A nanobody against a DUF4197 domain-containing protein

The starting design is a 123-residue nanobody that rests mainly through its CDR3 loop on a helical face of the target, a DUF4197 domain-containing protein from Gammaproteobacteria. Every structure here is a model, and every verdict on binding is a prediction drawn from the modelled interface, with nothing measured. Numbering runs sequentially along each chain and follows no antibody scheme.

Target: MKTASTWMFLTFLFLTPAHADFGKMLEDFKSAGKTMLGQEQSHDGEGLANDTIIDGLREALTLGSQRAIDTIGQEGGFLNNAAIRIPLPPRVQKVSDVMKKFGMSQLADDFENSMNRAAEQAAPEATSILVDAIRSMSISDAKTILQGDQDAATRYFEDKTRPRLATLFSPIVEDSLNNVGATRYYNQLDSKMQAVPVVGQNLNVDLNEYVTQQALDGLFIMLAAEEQKIRENPAARTTSLLKQVFGK

Starting nanobody: QVQLQESGGGLVQAGDSLRLSCAASGRTDSIKTMGWFRQAPGKEREFVAASAYGGLYADSVKGRFTISRNNAKNTVYLQMNSLKPEDTAVYYCVAGERRYVVLLTSEENVDYWGQGTQVTVSS

Backbone model:
């Protein structure tokens, strides 16, 4: 008995083909947006039709952002997602053979797992900033997004929000790293590697900055996945207003 | 302009392993993501793997194939284990300029294609 749907839920649907109906509706949404921007509509109220489509876009992006944040904010949301799993920092990776030789593999695993747990704990705090950015999206920006590539909305929100998110996330990630023990695991690793003659120095990893930046990278990767779903199947994200405009 | 050059294709028996390599040259600073597609005879091109963070895999190859990337050499590798006759295809190296690795799973988002290398798995 095949349970492909179970795998889709557990793996956040990466590499799962979008439904044909969803993909067709996103293409219709994109085509209608271009028509609204560049050609006359059969509707009497051109300005009202534009506002309806832009409100539909805001609603779809809000729902997609909430789904992404809810998904990555659950236990395992980063750790068990191959696209966004936070790996050992590069400086730690460079000494991985030494760690294995000196029996530090479990400590390194605990460290990696705890970094991912900290990112999972921090992720829910992104909601208000992303929702604010969606609400603040101008009509001009919305039109650019509608006409843009598969990642136009995600790039817009990353460019608008990443500095604020980094500022917000940094203290939350720090508290989460301490709460899950990642700071202690790192300090033990750093101390042990400093004592190994071949290494003989600190690993010099800014743990809070590393995890903050990796968490934000993962968030925007997941937002891009949600944007792709929205563009492929607008019916799952858009209101009945959009269906009215397209006569569907 | 970016150029992608694949190597490592060939004829193998079912159950064997094979390692593909792809080197990027030209304006490699514009490349954000790299990966692999394949096209079996009479089939459409399909996504195989993309390299970023933990790696993305098509369900048909997950657990058997491993993608890795050497950014200093602008090279991506595909280690293919436990090969099956249905893995027979032309394998294309792909690269994208967009930031988010998930986009490389759709061929419409691929910015650069290699020439392809044939992999044939006999039963």
């Amino acid at each position: 008995m095949k349970t492909a749907s179970t795998w889709m839920f557990l793996t956040f649907l990466f590499l799962t083909p979008a439904h044909a109906d969803f993909g067709k509706m996103l293409e219709d949404f994109k085509s209608a947006g271009k028509t609204m921007l560049g050609q006359e509509q059969s509707h009497d109220g051109e300005g009202l039709a534009n506002d309806t489509i832009i409100d539909g876009l805001r609603e779809a992006l809000t729902l997609g952002s909430q789904r992404a944040i809810d998904t990555i904010g659950q236990e395992g949301g980063f750790l068990n997602n191959a696209a966004i799993r936070i790996p050992l920092p590069p400086r730690v990776q460079k000494v991985s053979d030494v760690m294995k030789k000196f029996g530090m593999s479990q400590l390194a695993d605990d460290f990696e797992n705890s970094m991912n747990r900290a990112a999972e704990q921090a992720a829910p705090e992104a909601t208000s900033i992303l929702v604010d950015a969606i609400r603040s999206m101008s009509i001009s920006d919305a039109k650019t997004i509608l006409q843009g590539d598969q990642d136009a909305a995600t790039r817009y929100f990353e460019d608008k929000t990443r500095p604020r998110l980094a500022t917000l996330f940094s203290p939350i990630v720090e508290d989460s790293l301490n709460n899950v023990g990642a700071t202690r695991y790192y300090n033990q690793l750093d101390s042990k590697m400093q004592a190994v003659p071949v290494v003989g120095q600190n690993l010099n990893v800014d743990l809070n900055e590393y995890v903050t930046q990796q968490a934000l990278d993962g968030l925007f990767i997941m937002l891009a996945a949600e944007e792709q779903k929205i563009r492929e199947n607008p019916a799952a994200r858009t209101t009945s207003l959009l269906k009215q405009v397209f006569g569907k | 302009q970016v150029q992608l050059q694949e190597s490592g294709g060939g004829l193998v028996q079912a159950g064997d392993s094979l390692r593909l390599s792809c080197a990027a040259s030209g304006r490699t600073d514009s490349i954000k993501t790299m990966g692999w597609f394949r096209q079996a005879p009479g089939k459409e091109r399909e996504f195989v793997a993309a390299s970023a963070y933990g790696g993305l895999y098509a369900d048909s190859v997950k657990g058997r194939f491993t993608i890795s990337r050497n950014n200093a050499k602008n090279t991506v590798y595909l280690q293919m284990n436990s090969l099956k006759p249905e893995d027979t295809a032309v394998y294309y190296c792909v690269a994208g300029e967009r930031r988010y690795v998930v986009l490389l799973t759709s061929e419409e988002n691929v910015d650069y294609w290699g020439q392809g290398t044939q992999v044939t798995v006999s039963s």

In CDR3, Tyr100 lies against the target's Asp151, Thr154, Arg155, Phe220, Ile221 and Ala224 and hydrogen-bonds to Glu158. Arg98 forms a salt bridge with the target's Asp149, and Arg99 with Glu158 and Asp159. The nanobody's Val102, Leu103, Ser106 and Asn109 add contacts nearby, while Leu56 in CDR2 touches the target's Ala83. Edits are all in the nanobody, and each mutant is compared with the parent, the best design so far.

Changing Leu56 to Ala and Tyr57 to Leu makes predicted affinity much lower, and the mutant has no reliable pose. Alanine may be too short to reach the target's Ala83. Tyr57 has no steady target contact, though it could support CDR2, so either edit may be responsible.

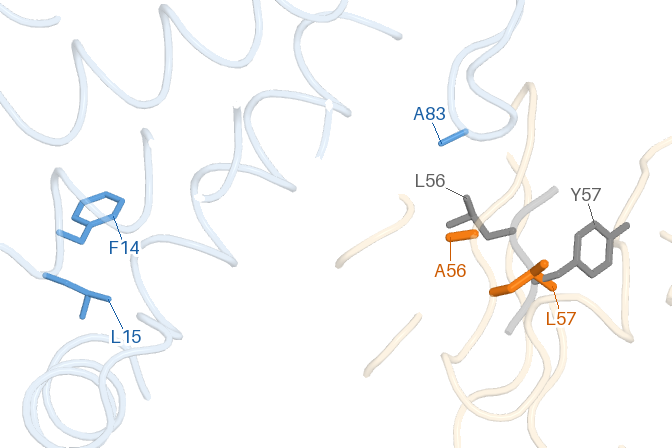
Leu56 to Ala and Tyr57 to Leu, shown with the target's Phe14, Leu15 and Ala83; old side chains are gray, new ones orange and target residues blue. Only one of the repeated predictions is pictured each time, with dashes for its possible hydrogen bonds; the text follows the consensus of the predictions, so the two can differ.

With Tyr53 to Arg and Glu108 to Lys, predicted affinity is higher. Tyr53 only grazes the target's Arg85 and Gln214, whereas arginine forms a salt bridge with Asp217, hydrogen-bonds to Gln214 and the Ile84 backbone, and lies along Ile84, Arg85 and Pro87. Lys108 rests against the target's Glu232, where a positive charge should be more welcome than glutamate. The pose shifts, and Ser106 loses its hydrogen bond to the target's Gln228. Both edits suit an acidic surface, neither is tested alone, and both pass into the new parent.

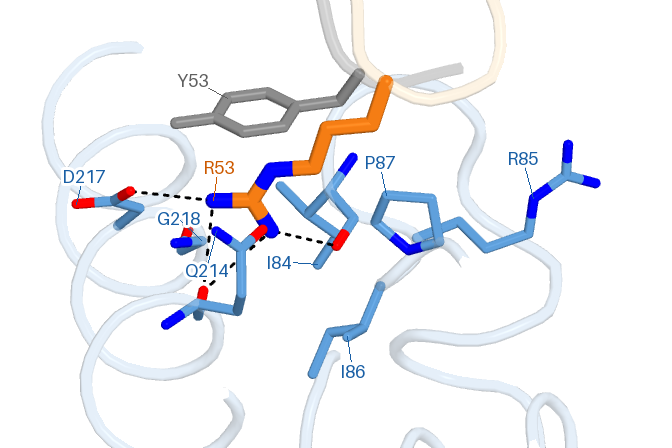
Tyr53 to Arg, with the target's Ile84, Arg85, Pro87, Gln214 and Asp217.

Ala52 to Ser, Tyr100 to Asn and Asn109 to Asp together give a far lower predicted affinity. No dependable pose emerges. Asparagine cannot cover the surface that the Tyr100 ring spans between the target's Thr154 and Ile221, which is a likely cause. Asp109 also adds negative charge where Asn109 touches the target's Gln150, close in sequence to two aspartates. Ala52 has little contact to lose.

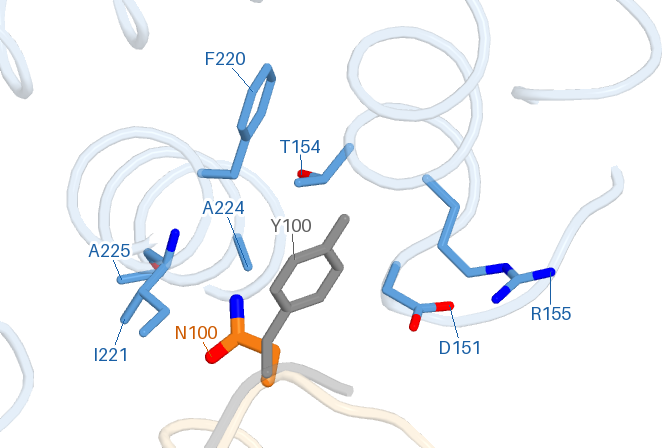
Tyr100 to Asn, overlaid on the parent's pose beside the target's Thr154, Arg155, Phe220 and Ile221.

Predicted affinity rises when Val102 goes to Tyr and Leu103 to Met. Valine touches the target's Ala224 and Ala225, while the longer tyrosine spans Ala83, Ile221, Met222 and Ala225 and hydrogen-bonds to Asn81 and, through its backbone, to Gln228. Met103 keeps leucine's contact with the target's Asp151 but drops the one with Gln228. Wider coverage may explain the gain, even though Arg98 now sits near the like-charged Arg155 of the target. This pair joins the parent.

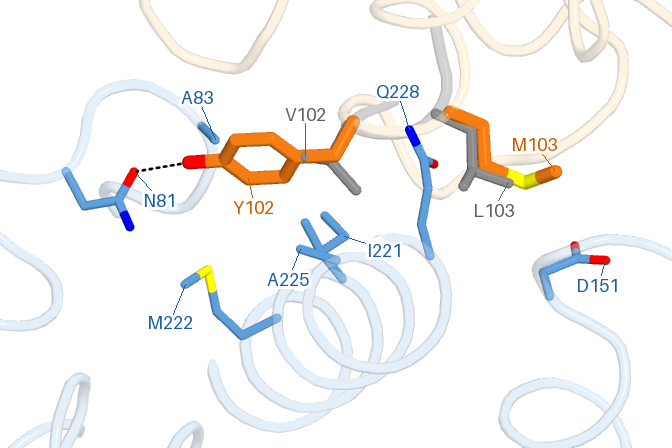
Val102 to Tyr and Leu103 to Met, among the target's Asn81, Ala83, Asp151, Ile221, Met222 and Gln228.

Leu56 to Met with Val101 to Tyr sends predicted affinity sharply lower, and the model finds no convincing pose. In this parent Leu56 has no steady contact, and Val101 just brushes the target's Ala83 and Ile221. Tyr102 already lies on both of those residues, so a second ring may be competing for the space.

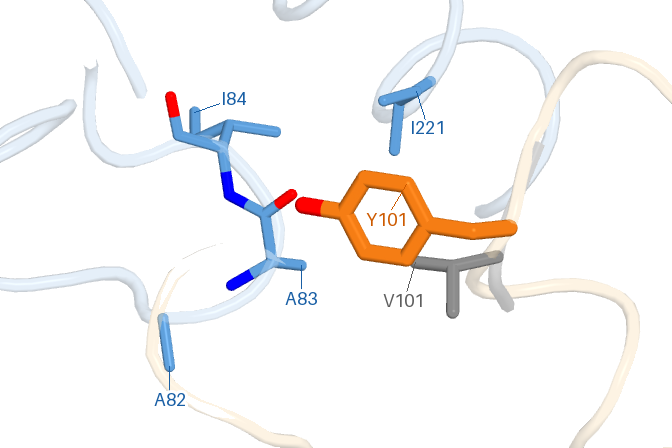
Val101 to Tyr, placed on the parent's pose near the target's Ala82, Ala83, Ile84 and Ile221.

For Arg98 to Asp and Asn109 to Phe, predicted affinity is much lower, with the binding mode left uncertain. Arg98 pairs with the target's Asp149 and Asp151, and reversing its charge probably turns that attraction into repulsion, outweighing any relief near Arg155. Phenylalanine also cannot make the side-chain hydrogen bond expected of Asn109 with the target's Gln150.

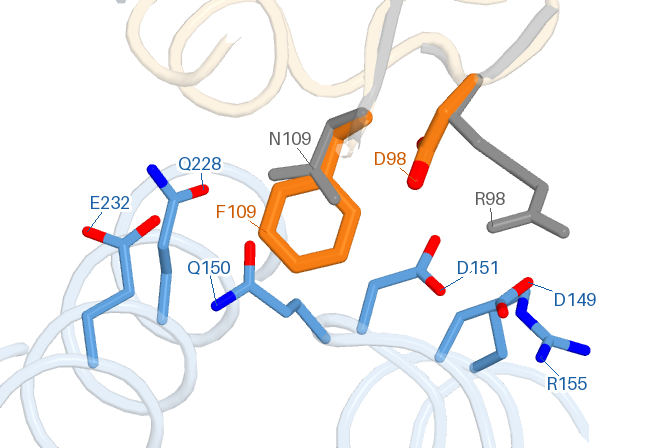
Arg98 to Asp and Asn109 to Phe, overlaid on the parent's pose with the target's Asp149, Gln150, Asp151 and Arg155.

Combining Val101 to Tyr with Ser106 to Asn leaves predicted affinity far lower. Tyr101 settles on the target's Ala83 and Ile221, and Asn106 keeps serine's hydrogen bond to Glu232 while adding one to Gln150. The only contact lost is between Lys108 and the target's Gln150. These changes do not account for the drop, although the mutant again has tyrosines side by side at 101 and 102.

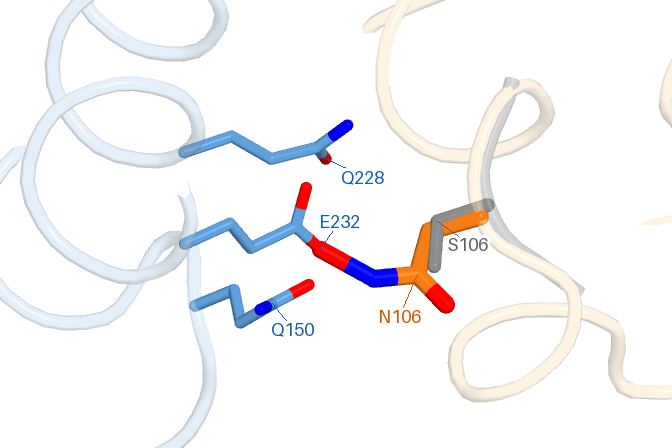
Ser106 to Asn, with the target's Gln150, Gln228 and Glu232.

Gly54 to Ala and Arg99 to Gln lower predicted affinity. Ala54 preserves glycine's backbone hydrogen bond with the target's Ala82 and adds a little packing there. Gln99 exchanges salt bridges with the target's Glu158 and Asp217 for a neutral hydrogen bond to Glu158. The lost charge pairing is a plausible cost, even with the repulsion from the target's Arg162 removed.

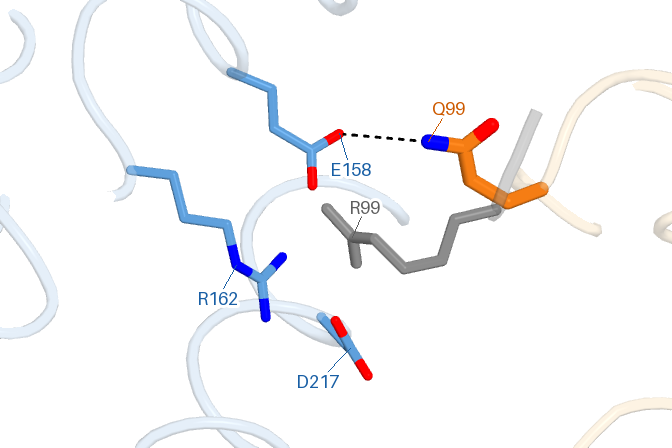
Arg99 to Gln, with the target's Glu158, Arg162 and Asp217.

A mutant carrying Asp29 to Ser, Leu56 to Met and Val101 to Tyr has a much lower predicted affinity. It gives no trustworthy pose. Asp29, in CDR1, has no steady contact with the target, and changing it does not rescue the other two edits, which have already fared poorly together.

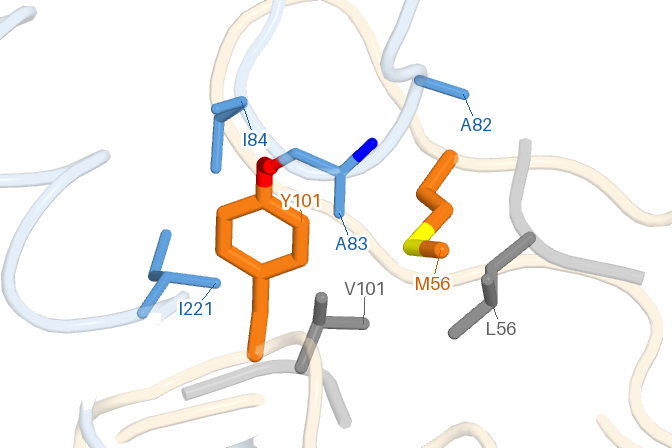
Val101 to Tyr and Leu56 to Met, near the target's Ala82, Ala83, Ile84 and Ile221.

Predicted affinity falls steeply with Arg53 to Leu, Gly54 to Lys and Met103 to Arg, and no clear pose remains. Leucine cannot reproduce the salt bridge and hydrogen bonds that Arg53 makes with the target's Asp217, Gln214 and Ile84. Lys54 adds bulk and charge where the backbone meets the target's Ala82. Arg103 might suit the target's Asp151, which Met103 touches, but any benefit is hidden in this combination.

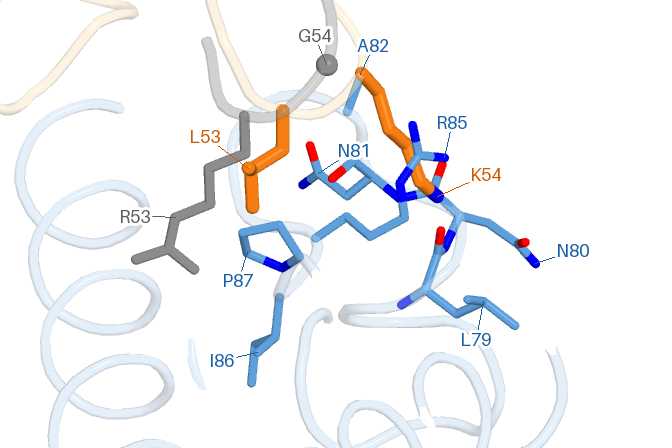
Arg53 to Leu and Gly54 to Lys, set on the parent's pose beside the target's Asn81, Ala82, Arg85 and Pro87.

Arg99 to Tyr plus Asn109 to Pro likewise yields a far lower predicted affinity, without a settled pose. Tyrosine has no charge to pair with the target's Glu158 and Asp217. Proline gives up the amide that can hydrogen-bond to the target's Gln150, and it may also distort CDR3.

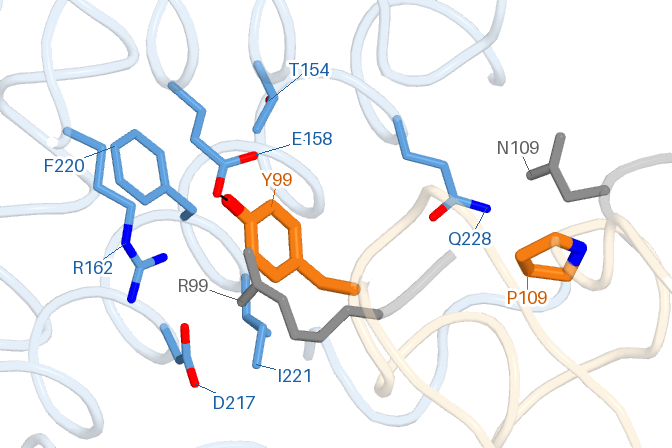
Arg99 to Tyr and Asn109 to Pro, with the target's Glu158, Arg162, Asp217 and Gln228.

When Gly54 becomes Phe and Tyr100 becomes Phe, predicted affinity is much lower. Phe54 keeps the backbone bond to the target's Ala82 and gains contact with Ala82, Arg85 and Pro87. Phe100 retains most of tyrosine's packing but loses Arg155 and, lacking a hydroxyl, the hydrogen bond to Glu158. Arg99 also lets go of the target's Asp217, and Asn109 loses its bond to Gln150. Added packing seems a poor substitute for these polar links, though the two edits cannot be separated.

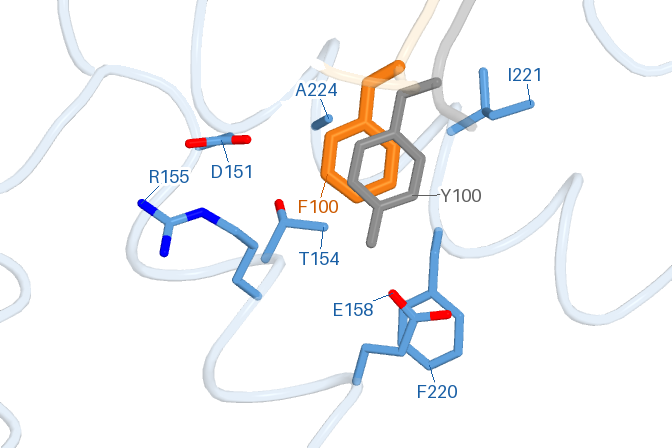
Tyr100 to Phe, among the target's Thr154, Arg155, Glu158, Phe220 and Ile221.

Ala52 to Leu, Arg53 to Tyr and Tyr100 to Trp bring predicted affinity far lower and leave the pose in doubt. Leucine may crowd the target's Ala83, which Ala52 now touches. Tyr53 cannot form the salt bridge with the target's Asp217, and Trp100 is both bulkier than tyrosine and without its hydroxyl for Glu158. Any of the three could contribute.

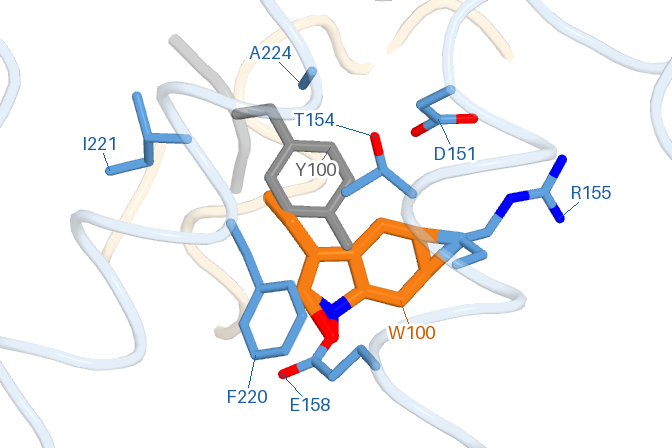
Tyr100 to Trp, among the target's Thr154, Arg155, Glu158, Phe220 and Ile221.

With Leu56 to Met, Val101 to Tyr and Tyr102 back to Val, predicted affinity is higher. Met56 reaches the target's Ala83, and Tyr101 lies on Ala83 and Ile221 and hydrogen-bonds to the Ala83 backbone. Val102 gives up tyrosine's hydrogen bonds but fits against the target's Ile221, Ala224 and Ala225. Arg99 regains the target's Asp159, Tyr100 adds a bond to the Thr154 backbone, and Arg98 escapes the repulsion from Arg155. This mutant differs from the earlier Met56 and Tyr101 double mutant only at 102, so valine there makes the difference, probably by leaving room for Tyr101. All three edits are kept.

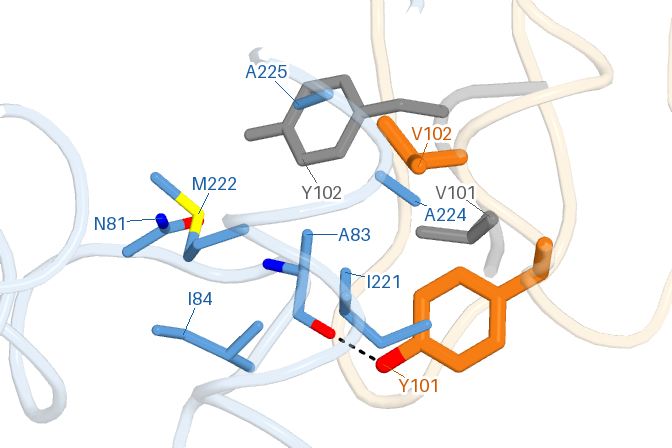
Tyr102 to Val and Val101 to Tyr, with the target's Asn81, Ala83, Ile221, Ala224 and Ala225.

That mutant is the best design overall, with a confidently modelled interface and a predicted affinity far higher than the starting design's. It differs from the start by Arg53, Met56, Tyr101, Met103 and Lys108.

Final nanobody: QVQLQESGGGLVQAGDSLRLSCAASGRTDSIKTMGWFRQAPGKEREFVAASARGGMYADSVKGRFTISRNNAKNTVYLQMNSLKPEDTAVYYCVAGERRYYVMLTSEKNVDYWGQGTQVTVSS

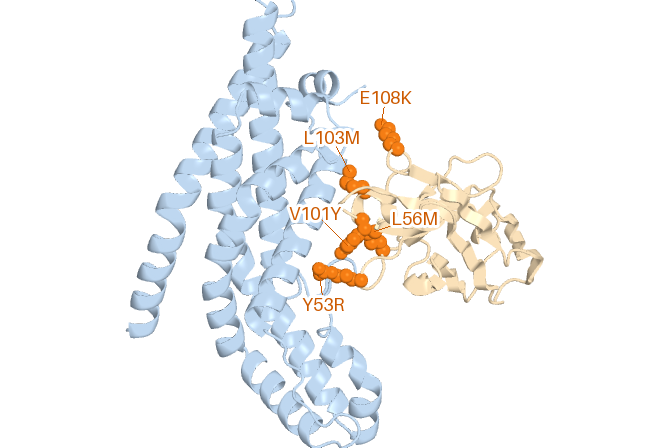
The final complex, with the target pale blue, the nanobody pale orange and side chains that differ from the start as orange spheres.

For this target, the predictions favor a tyrosine at nanobody position 100, covering the target's Thr154, Phe220 and Ile221 and bonding to Glu158. Around it they favor arginines facing acidic residues: Arg53 for the target's Asp217, Arg98 for Asp149 and Asp151, and Arg99 for Glu158 and Asp159. The target's Ala83 and Ile221 appear to take one ring from position 101 or 102, with the best result from Tyr101 beside a small Val102 and accompanied by Met56. The best design also keeps Gly54 against the target's Ala82, Met103 on Asp151 and Gln228, and the polar Ser106 and Asn109 at Glu232 and Gln150. The predictions argue against tyrosines at both 101 and 102, removing the charge of any of the three arginines, replacing Tyr100, or adding bulk at 54, though each of these warnings comes from mutants with more than one edit.